The target was a cupin domain protein.

Target sequence: MTTWVLSGDDGRNGLTVARIRVVRPASRRPEDQRVHPGRDWFTVLSGTIELLLGEREVLVHEGEAASFSTMTPHAFGARGGPAEVIAVFDPDGERNHVDA

Starting minibinder: NPSALVSKFGVDKNGKPSDTSAYISVENPSLEEIIENARNKLDAVSIVIETLERRIKDEETSEEEKEELRKELKFIKRLYRLILKLYKELKKLQ

Co-folded model of the target and the binder:
């Protein structure tokens, strides 16, 4: 996963706007799902994102978007090849999504 | 328990995604917290939009770089319009 931060990284706002290239599928292991404060918003520029929310799976295709609470156990990955998104995260979202 | 409820918006008359389509999980926290989060995200995204617009107008920015910035600006504005649309729809439920 490669991330390009667009909002600057000095932390003044605490929010992150980033372009993300995702190449691997989401982990299907429940223990790999993350929980942290906030809400993510993203739109798919190319490819398809598989968004896992607990036992539920949502496919988010090119031109589509998603918004979800990061207090719900979640994981995301690419389905069927690389995907690119633009997203906005809360402060804990950067650590959980960029370092994953 | 509706904490993982997901709905799809932004489809055309044939059910296909339009310029913006969204899936929203509506759960705890409250509707008010979702609306406030959207407002904060609109502010953050608008700052990035303003920054990119300034860089595109800057005489020191090469034409090659300006073209890349215009592509990014197009995508970031799409995210902004999506959040704004959903923010307005959520406000109607209050």
């Amino acid at each position: 996963m490669t991330t390009w931060v667009l909002s600057g990284d000095d932390g003044r706002n605490g929010l992150t706007v980033a372009r993300i290239r995702v190449v691997r599928p989401a982990s299907r292991r429940p223990e790999d799902q993350r929980v942290h404060p906030g809400r993510d918003w993203f739109t798919v520029l190319s490819g398809t994102i598989e968004l896992l929310l607990g036992e539920r799976e949502v496919l988010v295709h090119e031109g589509e978007a998603a918004s979800f609470s990061t207090m719900t156990p979640h994981a995301f990955g690419a389905r069927g090849g690389p995907a690119e998104v633009i997203a906005v995260f809360d402060p804990d979202g950067e650590r959980n999504h960029v370092d994953a | 328990n509706p904490s993982a409820l997901v709905s799809k918006f932004g489809v055309d008359k044939n059910g296909k995604p339009s310029d913006t389509s969204a899936y929203i999980s509506v759960e705890n926290p409250s509707l008010e917290e979702i609306i406030e989060n959207a407002r904060n995200k609109l502010d953050a995204v608008s700052i990035v939009i303003e920054t990119l617009e300034r860089r595109i107008k800057d005489e020191e920015t090469s034409e090659e770089e300006k073209e890349e910035l215009r592509k990014e600006l197009k995508f970031i504005k799409r995210l902004y319009r999506l959040i704004l649309k959903l923010y307005k729809e959520l406000k109607k439920l209050q």

All structures and shifts in binding described here were predicted by computation, not measured.

## Candidate 1: Ile34 and Lys41

The binder's first helix received tryptophan in place of Ile34 and arginine in place of Lys41. Ile34 had touched target Arg39, while Lys41 had lain against target Leu15, Trp41, Val88 and Phe89, hydrogen-bonding to the Arg39 backbone and forming a salt bridge with Asp90. The predicted loss was large. No reliable binding arrangement emerged, perhaps because the bulkier side chains did not fit.

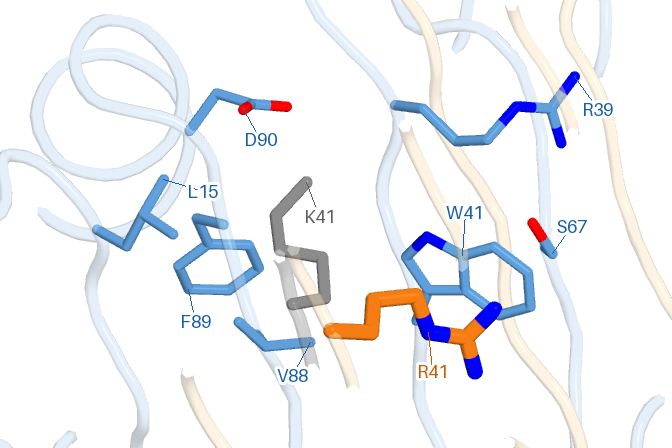
Arginine (orange) in place of Lys41 (gray), overlaid on the earlier pose, with target residues including Trp41 and Asp90 in blue. These views use one predicted model apiece and draw its polar contacts as dashes; the text goes by what most predictions agree on, which may be fewer bonds.

## Candidate 2: Ala22 and Leu82

This candidate had serine in place of Ala22, on the second strand, and isoleucine in place of Leu82, on the second helix. Both originals had touched target Ala65. It scored far below the starting design and could not be placed with confidence. Added polarity or altered branching may have disturbed this nonpolar contact.

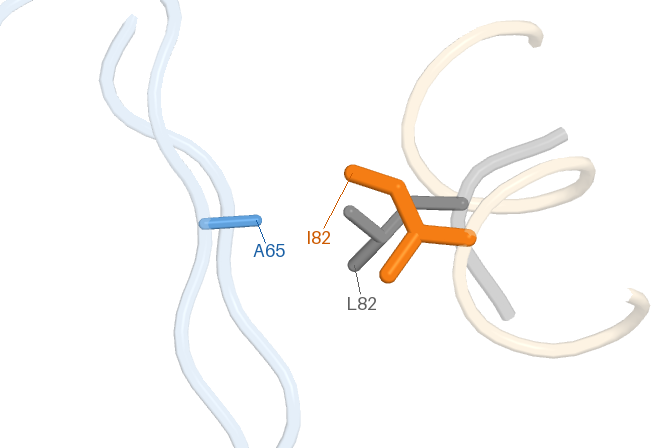
Isoleucine in place of Leu82, with target Ala65.

## Candidate 3: Ile24 and Leu79

Next came alanine in place of Ile24 and phenylalanine in place of Leu79. Ile24, on the second strand, had grazed target Arg39 and Ser67; Leu79, on the second helix, had nestled against target Phe42, Thr43, Ile86 and Ala87. The modelled interface deteriorated sharply, leaving no dependable pose. The ring may have been too big for leucine's site.

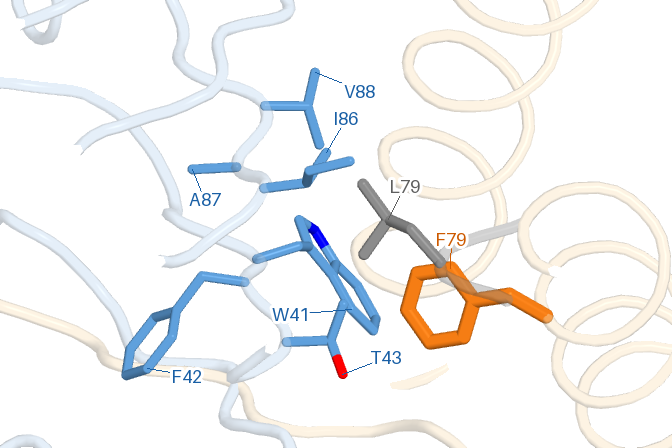
Phenylalanine in place of Leu79, overlaid on the earlier pose, with target Phe42, Thr43 and Ile86.

## Candidate 4: Glu72 and Phe75

The second helix took aspartate in place of both Glu72, which had touched target Leu6, and Phe75, which had met target Leu45 and Ile86. A large predicted gain made this the best design so far, and both changes were carried forward.

Asp72 formed a salt bridge with target Arg19, Asp75 kept the ring's partners, and binder Asp43 gained a salt bridge with target Arg12. Short acidic side chains probably suited the positive charge of Arg19, though neither change was tested alone.

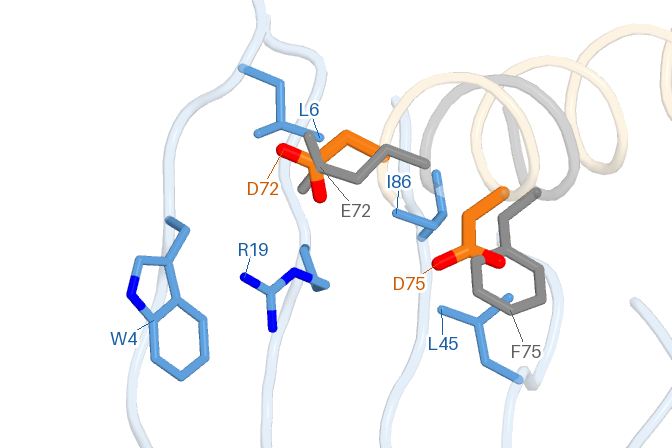
Aspartate in place of Glu72 and Phe75, with target Leu6, Arg19, Leu45 and Ile86.

## Candidate 5: Ser21 and Ile47

The changes were leucine in place of Ser21 and glycine in place of Ile47. Ser21, on the second strand, had touched target Glu64 and paired backbones with Ala65; Ile47, on the first helix, had rested on target Arg12. The candidate scored below the best design so far. Leu21 touched target Ala65 and Ala66 without the backbone hydrogen bond, and Gly47 hardly reached Arg12. Flexible glycine may also have destabilized the helix.

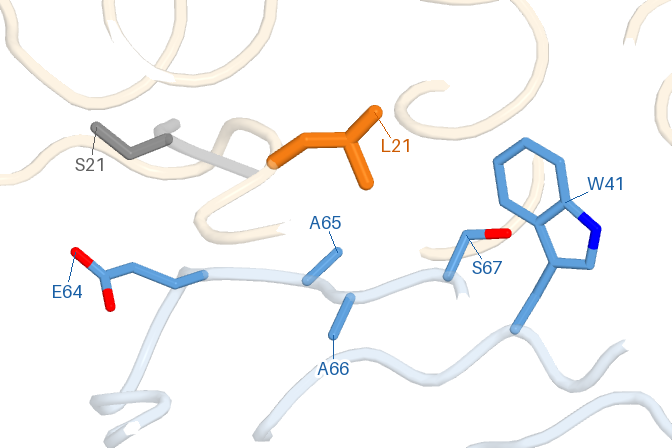
Leucine in place of Ser21, with target Glu64, Ala65 and Ala66.

## Candidate 6: Leu5 and Leu79

Phenylalanine in place of Leu5, a loop residue brushing target Arg56, accompanied histidine in place of Leu79, whose partners now included target Val88. A large predicted loss followed. The binder shifted, with Phe5 skimming target Arg39, Ser67 and Phe68, and His79 only grazing the area around target Trp41 and Ala65. A polar ring likely suited leucine's largely hydrophobic site poorly.

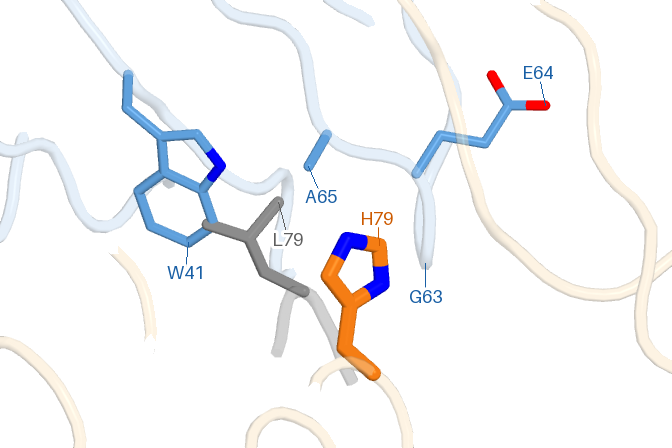
Histidine in place of Leu79, with the old binder overlaid on the new pose near target Trp41 and Ala65.

## Candidate 7: Ile24 and Ala38

Methionine in place of Ile24, near target Arg39 and Ser67, was paired with glutamate in place of Ala38, which had sat against target Trp41 from the first helix. The modelled interface deteriorated greatly. Glu38 hydrogen-bonded to Trp41, but binder Asn37 lost its own bond there, and Met24 had no lasting partner. The longer, charged glutamate may have displaced its neighbours.

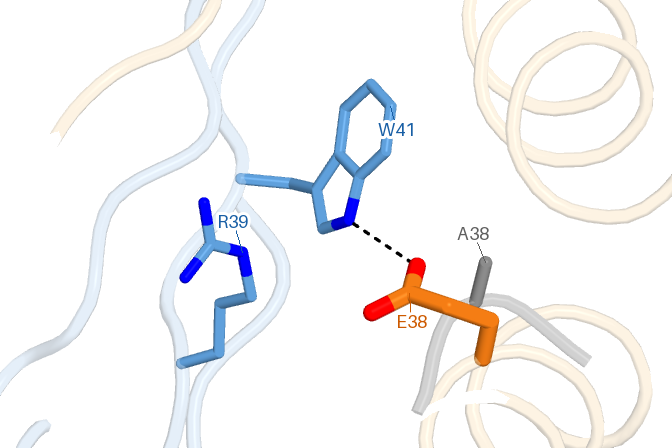
Glutamate in place of Ala38, with target Arg39 and Trp41.

## Candidate 8: Asp43 and Leu82

This candidate carried glutamate in place of Asp43, the first helix's salt-bridge partner for target Arg12, and arginine in place of Leu82, which had touched target Thr43 and Ala65. It scored far below the best design so far. The binder moved, and neither new residue held a contact. Arginine plausibly fitted badly where compact, uncharged leucine had been.

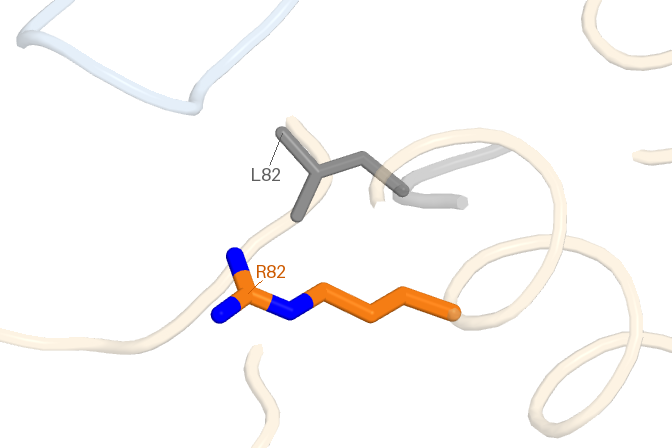
Arginine in place of Leu82, with the old binder overlaid on the new pose.

## Candidate 9: Leu5 and Ser21

Phenylalanine in place of Leu5, near target Arg56, returned alongside asparagine in place of Ser21, the backbone partner of target Ala65. Predicted binding was essentially unchanged, and neither change was kept. Phe5 made only glancing contacts and Asn21 no stable ones, so the contacts did not explain the tie. It did point to histidine as the likelier problem in candidate 6.

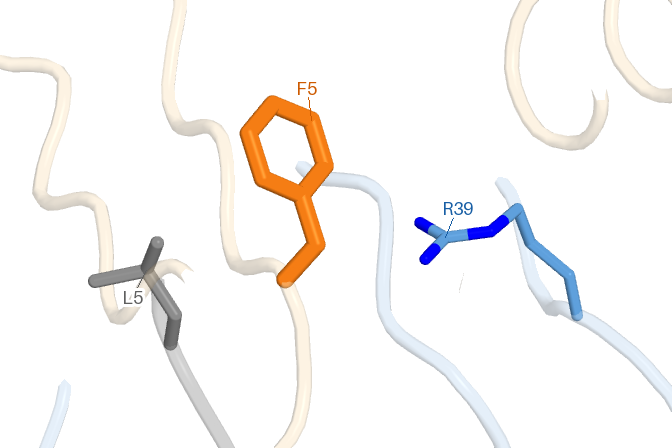
Phenylalanine in place of Leu5, with the old binder overlaid on the new pose near target Arg39.

## Candidate 10: Ile24 and Val45

Alanine went in place of both Ile24, near target Arg39 and Ser67, and Val45, which had met target Val88 from the first helix. The result was a predicted loss. In a shifted pose, Ala24 had no consistent partner and Ala45 merely brushed target Val17. The smaller side chains probably left packing gaps.

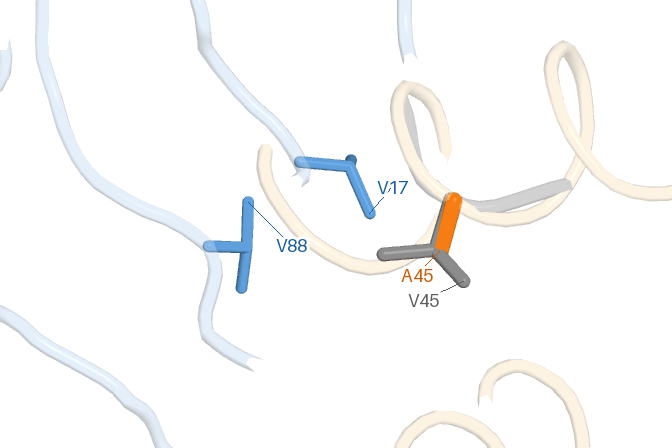
Alanine in place of Val45, with target Val17 and Val88.

## Candidate 11: Tyr23 and Asn28

Aspartate in place of Tyr23 came with proline in place of Asn28, a loop residue without a regular target partner. Tyr23, on the second strand, had touched target Val58 and paired backbones with Ala65 and Ser67. The modelled interface deteriorated severely. Neither new residue engaged the target. Charge beside a hydrophobic surface, or a stiffened loop, could have been responsible.

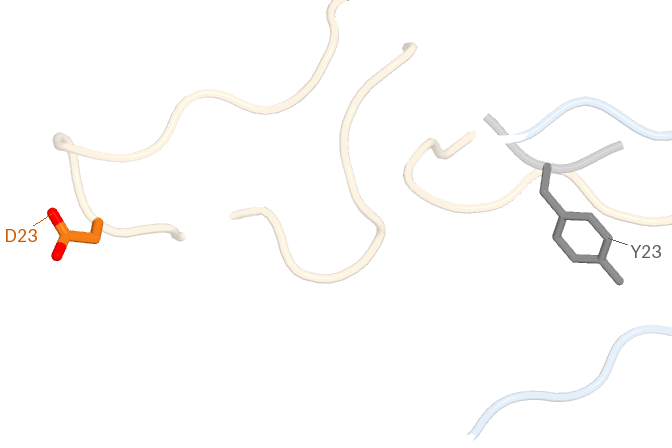
Aspartate in place of Tyr23, with the old binder overlaid on the new pose.

## Candidate 12: Tyr23 and Val26

Here the binder had valine in place of Tyr23, the partner of target Val58, Ala65 and Ser67, and aspartate in place of Val26, a loop residue lacking stable target contacts. It scored about level with the best design so far and was not kept. Neither new residue held on to the target, leaving the tie unexplained, although strand-favoring valine may be easier to accommodate at 23 than aspartate.

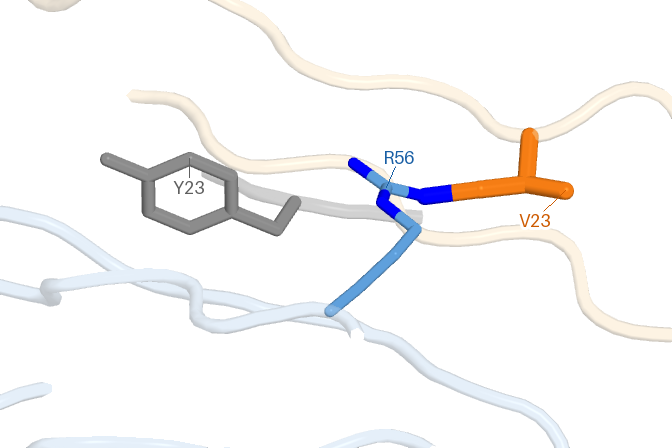
Valine in place of Tyr23, with the old binder overlaid on the new pose near target Arg56.

## Candidate 13: Asn37 and Val45

The first helix received glutamine in place of Asn37, which had touched target Arg39 and hydrogen-bonded to Trp41, and leucine in place of Val45, beside target Val88. This brought a large predicted loss. Gln37 lost the hydrogen bond, and Leu45 met target Val17 instead. An extra carbon at each position may have spoiled a close fit.

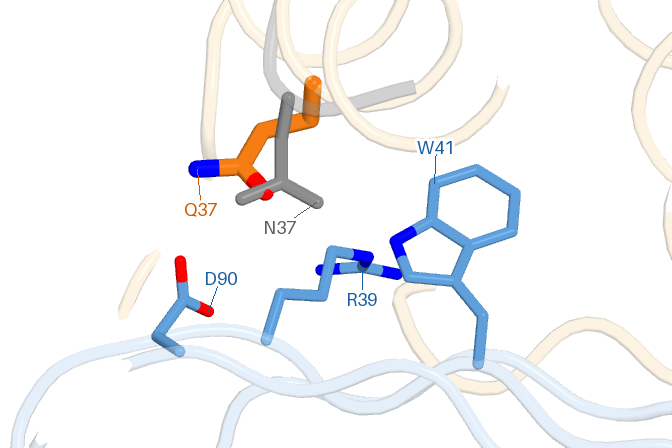
Glutamine in place of Asn37, with target Arg39, Trp41 and Asp90.

## Candidate 14: Ile24 and Pro29

Leucine in place of Ile24 was combined with alanine in place of Pro29, in the following loop. Both originals had lightly touched target Arg39, with Ile24 also near Ser67 and Pro29 near Ser69. The modelled interface improved, making this the best design so far, with both changes kept.

The new residues still only grazed the target, but binder Val6, Tyr23 and Asn28 gained contacts with target Arg56, Ala66 and Met71, respectively, while binder Asp43 lost its salt bridge. The benefit was probably indirect, through better seating of the strands and loop.

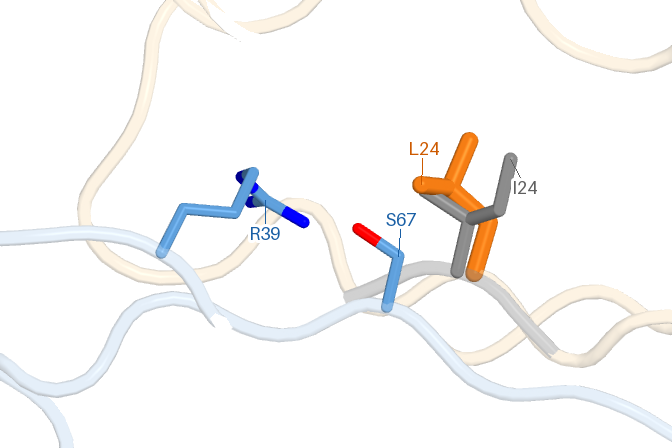
Leucine in place of Ile24, with target Arg39 and Ser67.

## Candidate 15: Val11 and Ile83

Threonine in place of Val11, a loop residue with no firm target contact, joined leucine in place of Ile83, which had leaned on target Trp41 from the second helix. The candidate scored far below the best design so far. Leu83 still met Trp41 and Thr11 skimmed target Glu62 to Glu64, but binder Val6 and Tyr23 lost contacts. Either change may have unsettled the strands.

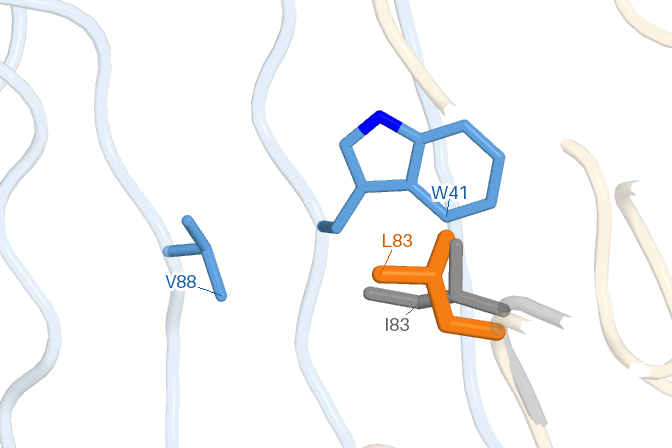
Leucine in place of Ile83, with target Trp41 and Val88.

## Candidate 16: Ser21 and Ser25

The second strand took phenylalanine in place of Ser21 and proline in place of Ser25. The serines had paired backbones with target Ala65 and Ser67, respectively. There was a predicted loss. Neither new residue kept a contact, although binder Asp75 gained a salt bridge with target Arg19. Proline lacks a backbone amide hydrogen and likely interrupted the pairing.

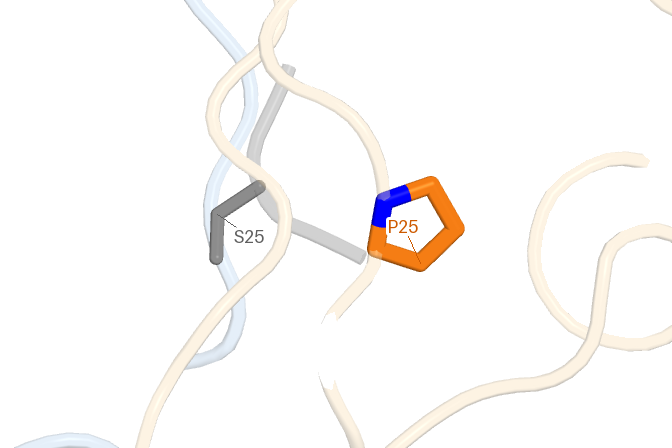
Proline in place of Ser25, with the old binder overlaid on the new pose.

## What the predictions favored

The best design overall was candidate 14, which scored far above the start and had a confidently modelled interface. It carried leucine in place of Ile24, alanine in place of Pro29, and aspartate in place of Glu72 and Phe75.

Final sequence: NPSALVSKFGVDKNGKPSDTSAYLSVENASLEEIIENARNKLDAVSIVIETLERRIKDEETSEEEKEELRKDLKDIKRLYRLILKLYKELKKLQ

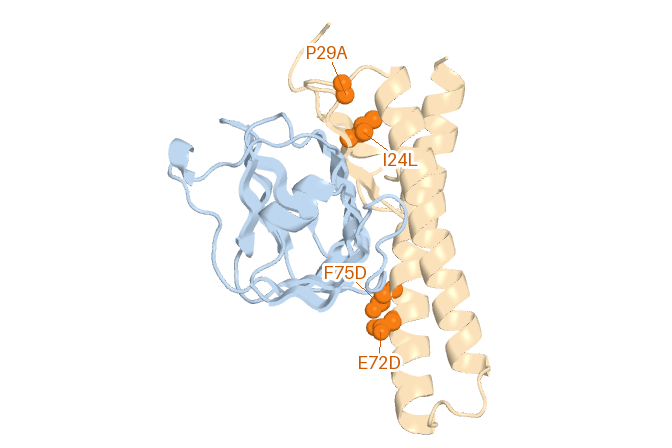
The whole final complex, with the target pale blue, the binder pale orange and side chains that differ from the start as orange spheres.

The predictions favored a binder strand whose Ser21, Tyr23 and Ser25 paired backbones with target Ala65 and Ser67, together with Leu24 and Ala29. On the first helix, they favored hydrogen-bonding Asn37 and small Ala38 against target Trp41, positive Lys41 reaching target Asp90, and compact Val45 on target Val88. On the second, they favored short acids at 72 and 75, near target Arg19, and aliphatic Leu79, Leu82 and Ile83 over the surface around target Trp41, Thr43 and Ile86.

Because changes came in pairs, these preferences remained inferences. The predictions went against candidates with rings at binder position 79, charge at 23, 38 or 82, longer side chains at 37 or 41, large hydrophobic groups at 21, or proline in the pairing strand.